The target was 26S proteasome non-ATPase regulatory subunit 1-like from Diaphorina citri.

Target sequence: MIELKEFSLKKLNDIVDDFWPEVSEAIQKIEILHEDKGFPQYKLAALVASKVYFHLGSFSDSLQYALGAGDLFDVRNDTVYVKTIICKYSNIQIFRYSNVQIFRYSNSTKNFLS

Starting minibinder sequence: SLSDPNVSPADRREIERHLRRVRELFDELDAVNNDRSLSPSERKRKRDRIVAELRAAIQDAYDAIQRAGASSAIQPLLDFLKKALDEEARQ

Predicted starting complex, target first:
């Protein structure tokens, strides 16, 4: 059985790309739904929040919520949203890897990148 | 407001009808939630019917807004969606 709250989140997800300024007015409420561990669709709440932050240009927050959406974030979807998140995630991982290489410079980590 | 000059009078009336239906269904849901004379099973039956009708009415309002190109009319619908996010399942 679909609860009205779940229906509303699904509808908000359907329209967020077109109406993100209006959806953003509910962002705190959506974030609270994500934080509620007992809410069956807490991952969908994260996905909607991620899309709102994407449209706002807040890519770090968008990534954080995309991770919270788990499997609902579909890496196979060929949209600017998905590409932007994948790019942001990849850049963070590359930065972390480079910092590890810098700290291990004196330990002959030359082949670590290969 | 539904006074967008790019929305025909007929489209505006249709959107207003659907939004009014959504409001009426929320009022009915509130009444069922507060009716102390209902048994738990009767309350659930009435709530399930009203929720099904709300889903349909909200979809109809959205479809009408999209057909009319009336993006300015989205805010009343968004207000109803926000209200729906607060609606809790009652036992």
């Amino acid at each position: 059985m679909i609860e009205l709250k779940e229906f509303s989140l699904k509808k908000l997800n359907d329209i967020v790309d077109d109406f993100w300024p209006e959806v953003s007015e509910a962002i705190q409420k959506i974030e609270i739904l994500h934080e509620d561990k007992g809410f069956p669709q807490y991952k969908l709440a994260a996905l909607v929040a991620s899309k709102v932050y994407f449209h706002l240009g807040s890519f770090s927050d968008s990534l954080q919520y995309a991770l919270g959406a788990g499997d609902l974030f579909d890496v196979r979807n060929d949209t600017v949203y998905v590409k932007t998140i994948i790019c942001k995630y990849s850049n963070i991982q590359i930065f972390r890897y480079s910092n590890v290489q810098i700290f291990r410079y004196s330990n002959s980590t030359k082949n670590f990148l290969s | 407001s539904l006074s967008d000059p790019n929305v025909s009078p007929a489209d505006r009336r249709e959107i207003e009808r659907h939004l009014r239906r959504v409001r009426e269904l929320f009022d009915e849901l509130d009444a069922v939630n507060n009716d102390r004379s209902l048994s738990p099973s009767e309350r659930k039956r009435k709530r399930d019917r009203i929720v099904a009708e709300l889903r349909a009415a909200i979809q109809d309002a959205y479809d009408a807004i999209q057909r009319a190109g009336a993006s300015s009319a989205i805010q009343p619908l968004l207000d109803f969606l926000k209200k729906a996010l607060d609606e809790e399942a009652r036992q």

All structures and outcomes were obtained by computation, and none was measured experimentally.

In the first round, the p.Ala84Gly/p.Glu88Gln variant was compared with the starting design, and its predicted binding was judged better. In binder helix 3, Ala84 had rested against target Leu4, whereas glycine only grazed Leu4, Lys5 and Ser8. In the following loop, Gln88 gave up the glutamate's marginal contact with target Lys5, and binder Leu81 lost a backbone hydrogen bond to target Ser8. These losses did not explain the gain, and neither mutation could be credited alone. Both were carried forward in the running best.

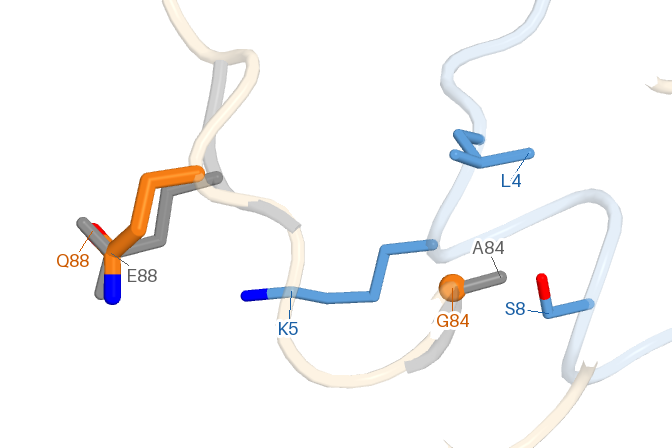
The p.Ala84Gly/p.Glu88Gln sites, with old side chains in gray, new ones in orange, and target Leu4, Lys5 and Ser8 in blue. In every panel, a dashed line is a polar contact in that particular model; the discussion ignores those that don't recur across predictions.

For this binder, p.Lys82Leu/p.Gly84Asp was predicted to hinder binding severely. Binder Lys82, in helix 3, had lain against target Ala26, but the variant could not be placed reliably on the target. A carboxylate at position 84 may have been poorly suited to the nonpolar target Leu4, although the two effects were not separated. The pair was discarded.

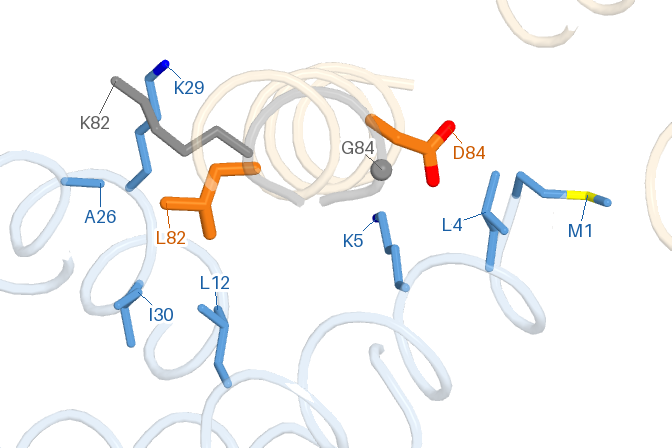
The p.Lys82Leu/p.Gly84Asp sites with target Leu4, Lys5, Ala26 and Lys29.

Modelled binding after p.Arg55Ile was stronger. In binder helix 2, arginine had contacted target Ile2 and Phe7, and isoleucine kept only the Phe7 contact. The benefit plausibly came from removing a long, positively charged side chain from this nonpolar patch. The variant became the running best.

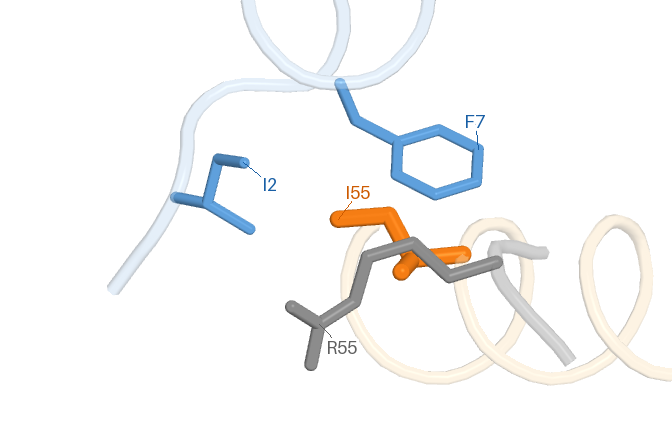
Close-up of p.Arg55Ile beside target Ile2 and Phe7.

With p.Ile55Glu, the target was expected to be held about equally tightly. Glutamate touched target Ile2 and Phe7, and binder Val51 gained a contact with target Met1. Position 55 therefore did not appear to require a hydrophobic residue, consistent with the earlier gain arising from the removal of arginine. Ile55 was retained.

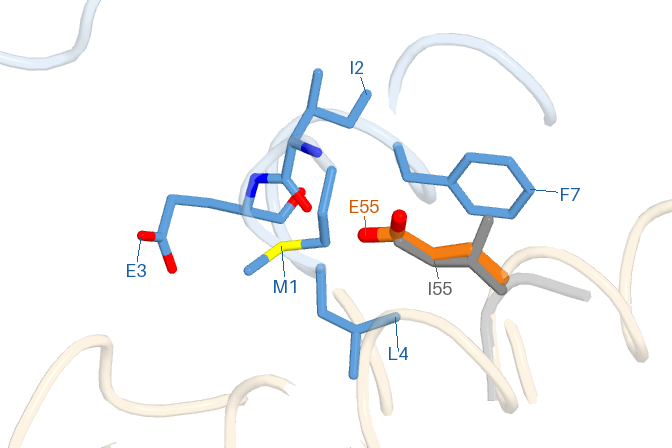
Close-up of p.Ile55Glu with target Met1, Ile2 and Phe7.

Given p.Ser71Lys, predicted binding was essentially unaltered. Both serine and lysine at this helix 3 position lay against target Phe19. The lysine's methylene groups could presumably meet the ring while its charge stayed in solvent, but it found no new partner and was not adopted.

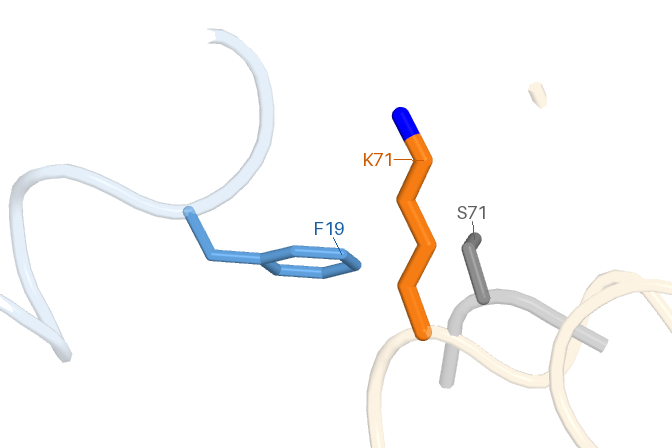
The p.Ser71Lys site next to target Phe19.

The computed outcome of p.Ile74Trp against the running best was strongly negative for binding. Binder Ile74 had also met target Phe19 from helix 3, and no dependable bound arrangement emerged with tryptophan. The indole was probably too large for the space that isoleucine filled, so Ile74 stayed.

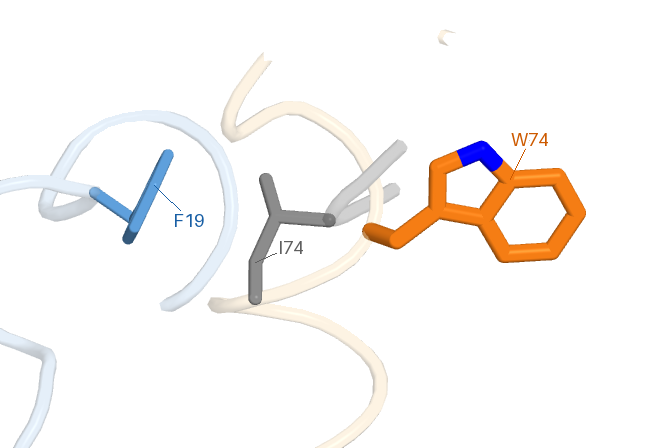
The p.Ile74Trp variant laid onto the earlier design's pose, with target Phe19.

In the next round, p.Lys82Phe was assessed against the running best, and its modelled binding was judged better. Lysine had formed a salt bridge with target Glu25 and touched Ala26. Phenylalanine gave up the salt bridge, kept Ala26 and reached target Leu12, while binder Leu78 lost contact with target Ile15. Either added nonpolar contact or removal of a positive charge near target Lys29 could have accounted for the gain. The mutation was carried forward.

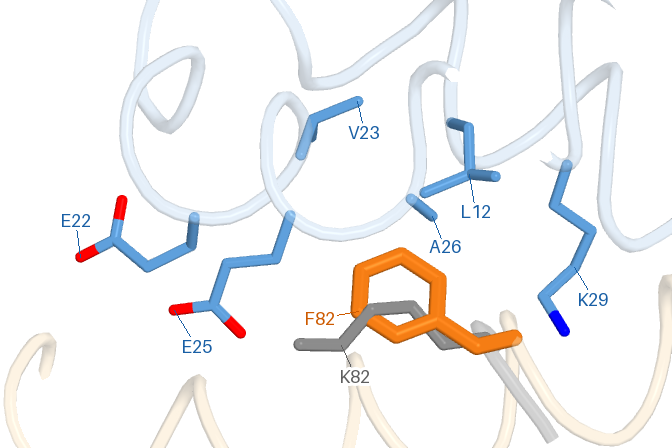
Close-up of p.Lys82Phe among target Leu12, Glu25, Ala26 and Lys29.

The p.Ala52Phe mutation was predicted to be roughly neutral for binding. Alanine in binder helix 2 had touched target Met1, whereas phenylalanine made no persistent contact. This suggested that the contact with the target's terminal residue contributed little, and the running best was unchanged.

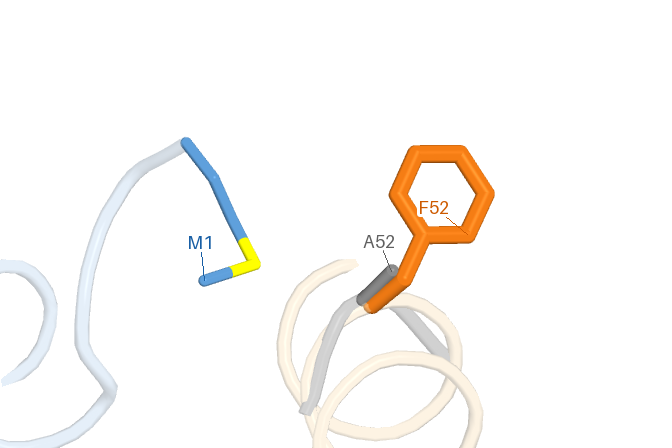
The p.Ala52Phe site with target Met1.

Computed binding after p.Ile55Ala was weaker. Alanine still touched target Phe7, but a methyl group presumably covered less of the ring. Together with the arginine and glutamate results, this pointed to a preference for a medium-sized side chain at binder position 55. Isoleucine was kept.

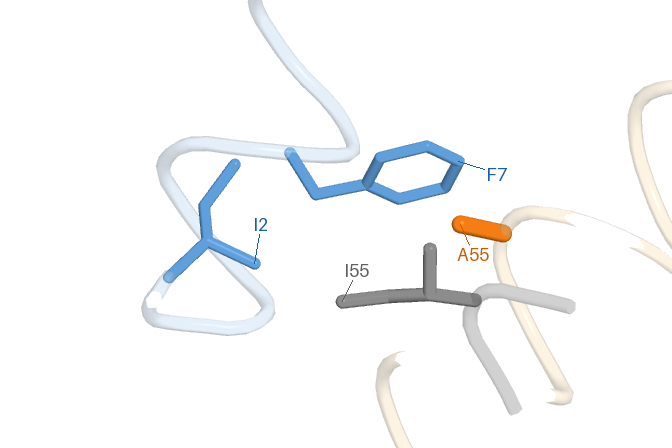
Close-up of p.Ile55Ala with target Ile2 and Phe7.

Had p.Ile55Phe/p.Leu85His been adopted, the target would have been held far more weakly, according to the prediction. Binder Ile55 had contacted target Phe7, and Leu85, in helix 3, had sat among target Ser8, Leu9, Leu12, Lys29 and Leu33. The variant yielded no trustworthy complex. A polar imidazole in that leucine-rich pocket was a likely cause, although crowding by Phe55 could not be excluded.

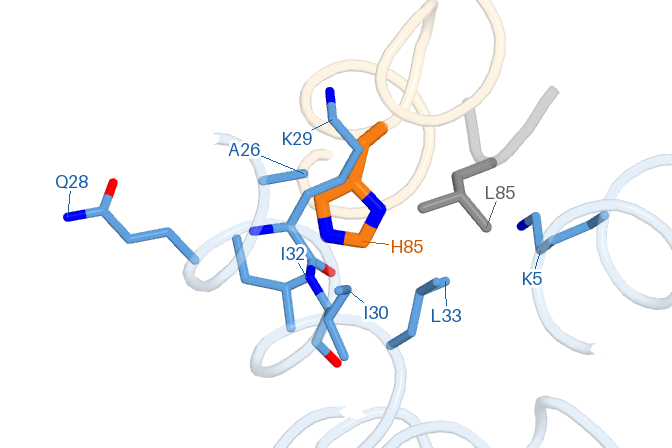
The p.Leu85His site, with the variant laid onto the earlier design's pose, near target Lys29, Ile30 and Leu33.

Given p.Phe82Gln, binding was expected to be largely unaltered. Glutamine kept the contact with target Ala26 but not Leu12. Binder Leu54 and Leu78 gained contacts with target Leu4 and Val23, respectively, and binder Leu85 lost target Lys29. The aromatic ring thus seemed dispensable, which favored removal of lysine as the source of the earlier gain. Phe82 remained in the running best.

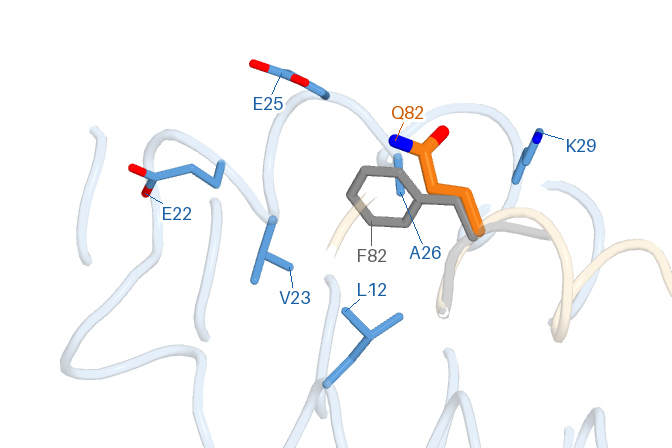
Close-up of p.Phe82Gln with target Leu12, Val23, Ala26 and Lys29.

Relative to the running best, the computed effect of p.Leu81Phe was negative for binding. In binder helix 3, leucine had fitted against target Ser8, Lys11 and Leu12, and phenylalanine exchanged Ser8 for Ile15. Binder Leu78 also reached target Ile15, but binder Val51 and Leu85 lost target Leu4 and Lys29, respectively. The larger ring may have shifted the surrounding interface, and it was rejected.

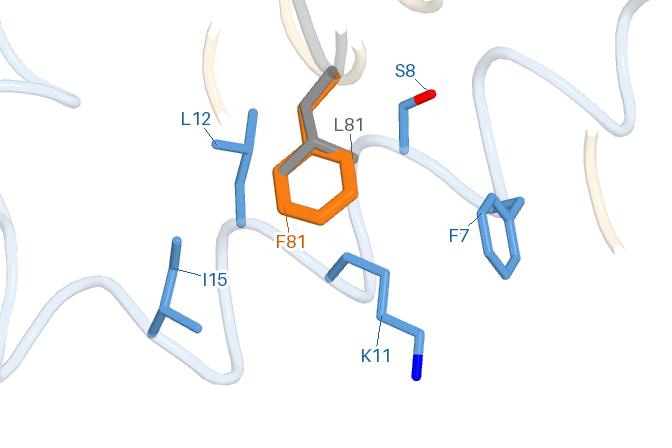
The p.Leu81Phe site with target Ser8, Lys11, Leu12 and Ile15.

The p.Leu78His variant was compared with the running best, and its predicted binding was judged far worse. Histidine in binder helix 3 kept the leucine's contact with target Glu22 and added Phe19, while binder Ile55 gained target Ile2. However, binder Leu85 lost target Lys29 and Leu33. A rigid, polar ring here may have unseated the helix farther along, outweighing the new contacts. Leu78 was retained.

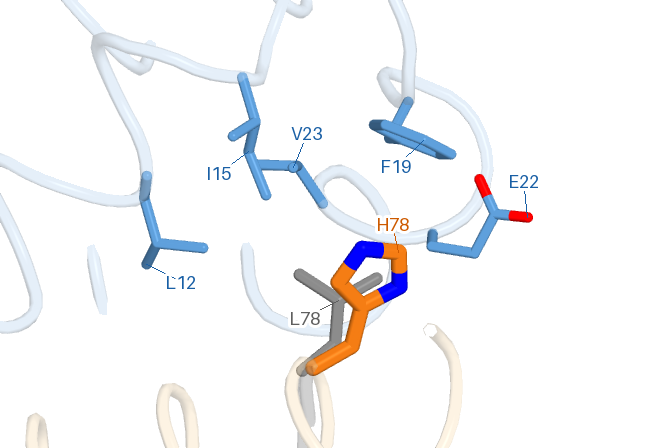
Close-up of p.Leu78His with target Ile15, Phe19, Glu22 and Val23.

For this binder, p.Ser1Asn was modelled as approximately neutral for binding. Neither residue, in the binder's N-terminal loop, made lasting contact with the target, so the exchange probably had no bearing on the interface. It was not carried forward.

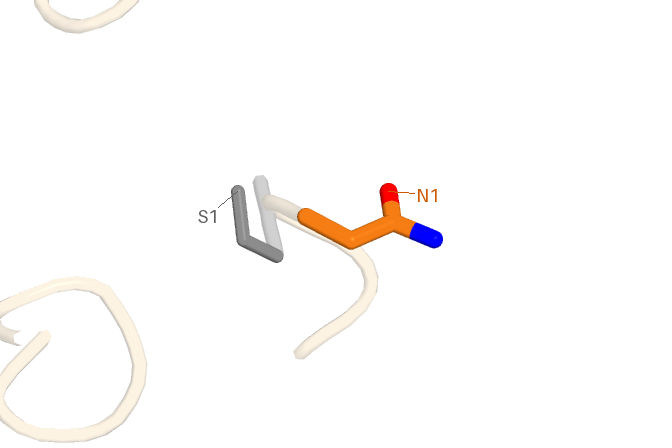
The p.Ser1Asn site, with no target residue close enough to be drawn.

Predicted binding after p.Phe82Asp was about the same. Aspartate lost the contacts with target Leu12 and Ala26 and instead lay against Lys29, forming a salt bridge and a backbone hydrogen bond with it. Binder Leu78 gained target Ile15 and Val23. Charge pairing apparently could stand in for nonpolar contact at position 82, but offered no clear advantage, and Phe82 was kept.

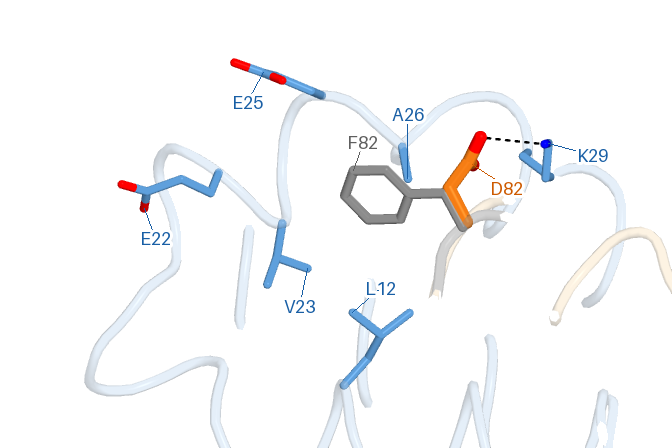
Close-up of p.Phe82Asp with target Leu12, Val23, Ala26 and Lys29.

Given p.Tyr62Arg/p.Leu81Ala, expected binding was greatly diminished. Tyr62, in binder helix 2, had covered target Ile15, and binder Leu81 had contacted target Ser8, Lys11 and Leu12. The variant could not be positioned with confidence. Placing a charge beside Ile15 and leaving a cavity at position 81 could each have been harmful, and the round did not distinguish them. Neither was adopted.

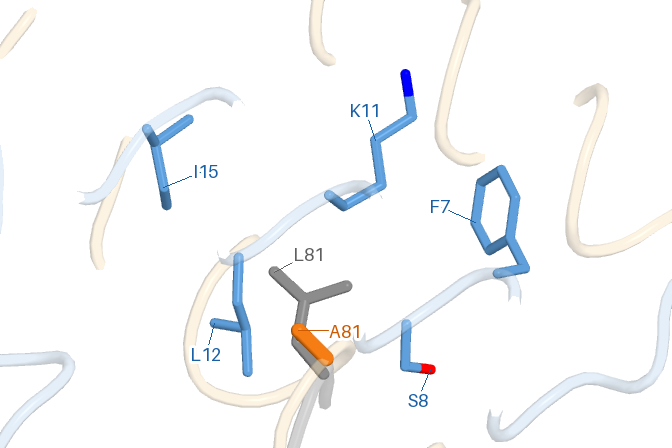
The p.Leu81Ala site with target Ser8, Lys11, Leu12 and Ile15.

With p.Leu81Pro, the target was predicted to be held far more weakly. No reliable complex was obtained once the leucine facing target Ser8, Lys11 and Leu12 was replaced. Proline lacks the amide hydrogen needed for helical hydrogen bonding, so it probably distorted binder helix 3 as well as removing nonpolar surface. Leu81 was retained.

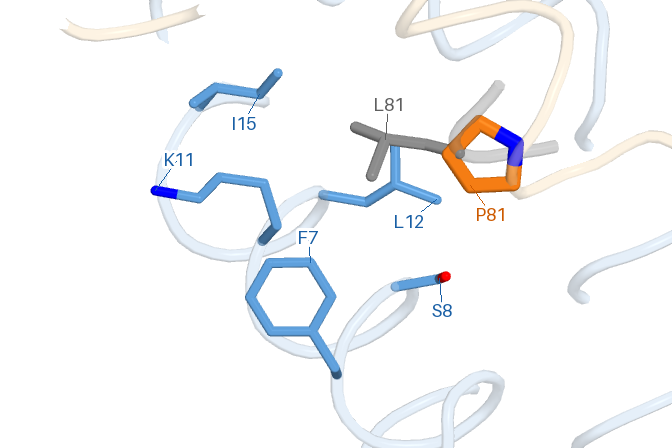
The p.Leu81Pro variant laid onto the earlier design's pose, with target Ser8, Lys11 and Leu12.

The best design overall carried p.Arg55Ile/p.Lys82Phe/p.Ala84Gly/p.Glu88Gln. Its predicted binding was far better than that of the starting design, and its interface was modelled with confidence.

Final sequence: SLSDPNVSPADRREIERHLRRVRELFDELDAVNNDRSLSPSERKRKRDRIVAELIAAIQDAYDAIQRAGASSAIQPLLDFLFKGLDEQARQ

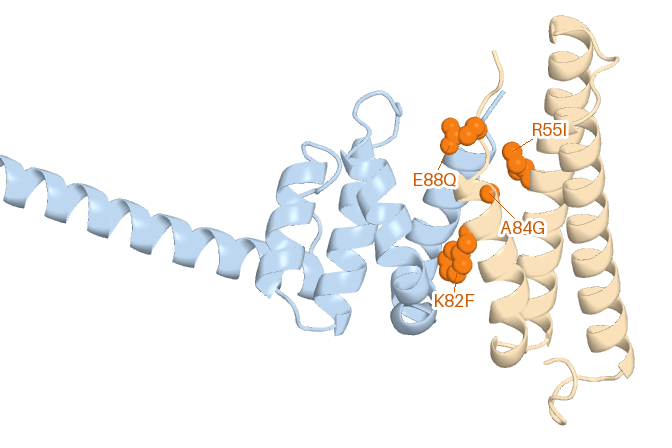
The whole final complex, with the target in pale blue, the binder in pale orange, and side chains that differ from the start as orange spheres.

Overall, the predictions favored a binder that met the target's largely nonpolar face with helices 2 and 3. The interface appeared to rest on branched aliphatic residues in helix 3: Ile74 against target Phe19, Leu78 against Glu22, Leu81 against Ser8, Lys11 and Leu12, and Leu85 among Leu9, Leu12 and Leu33. In helix 2, Ile55 and Ile58 covered target Phe7, and Tyr62 covered target Ile15. Binder Gln59 hydrogen-bonded to target Lys11 and binder Asp86 paired with target Lys29, although neither was varied.

At binder position 55, the predictions preferred a medium-sized side chain, isoleucine or glutamate, to arginine or alanine. Position 82 accepted phenylalanine, glutamine or aspartate, with lysine less favored, and Gly84 and Gln88 were favored as a pair. The predictions argued against tryptophan at 74, histidine at 78, and phenylalanine or proline at 81. They also disfavored Leu82 with Asp84, Phe55 with His85, and Arg62 with Ala81, each tested only in combination.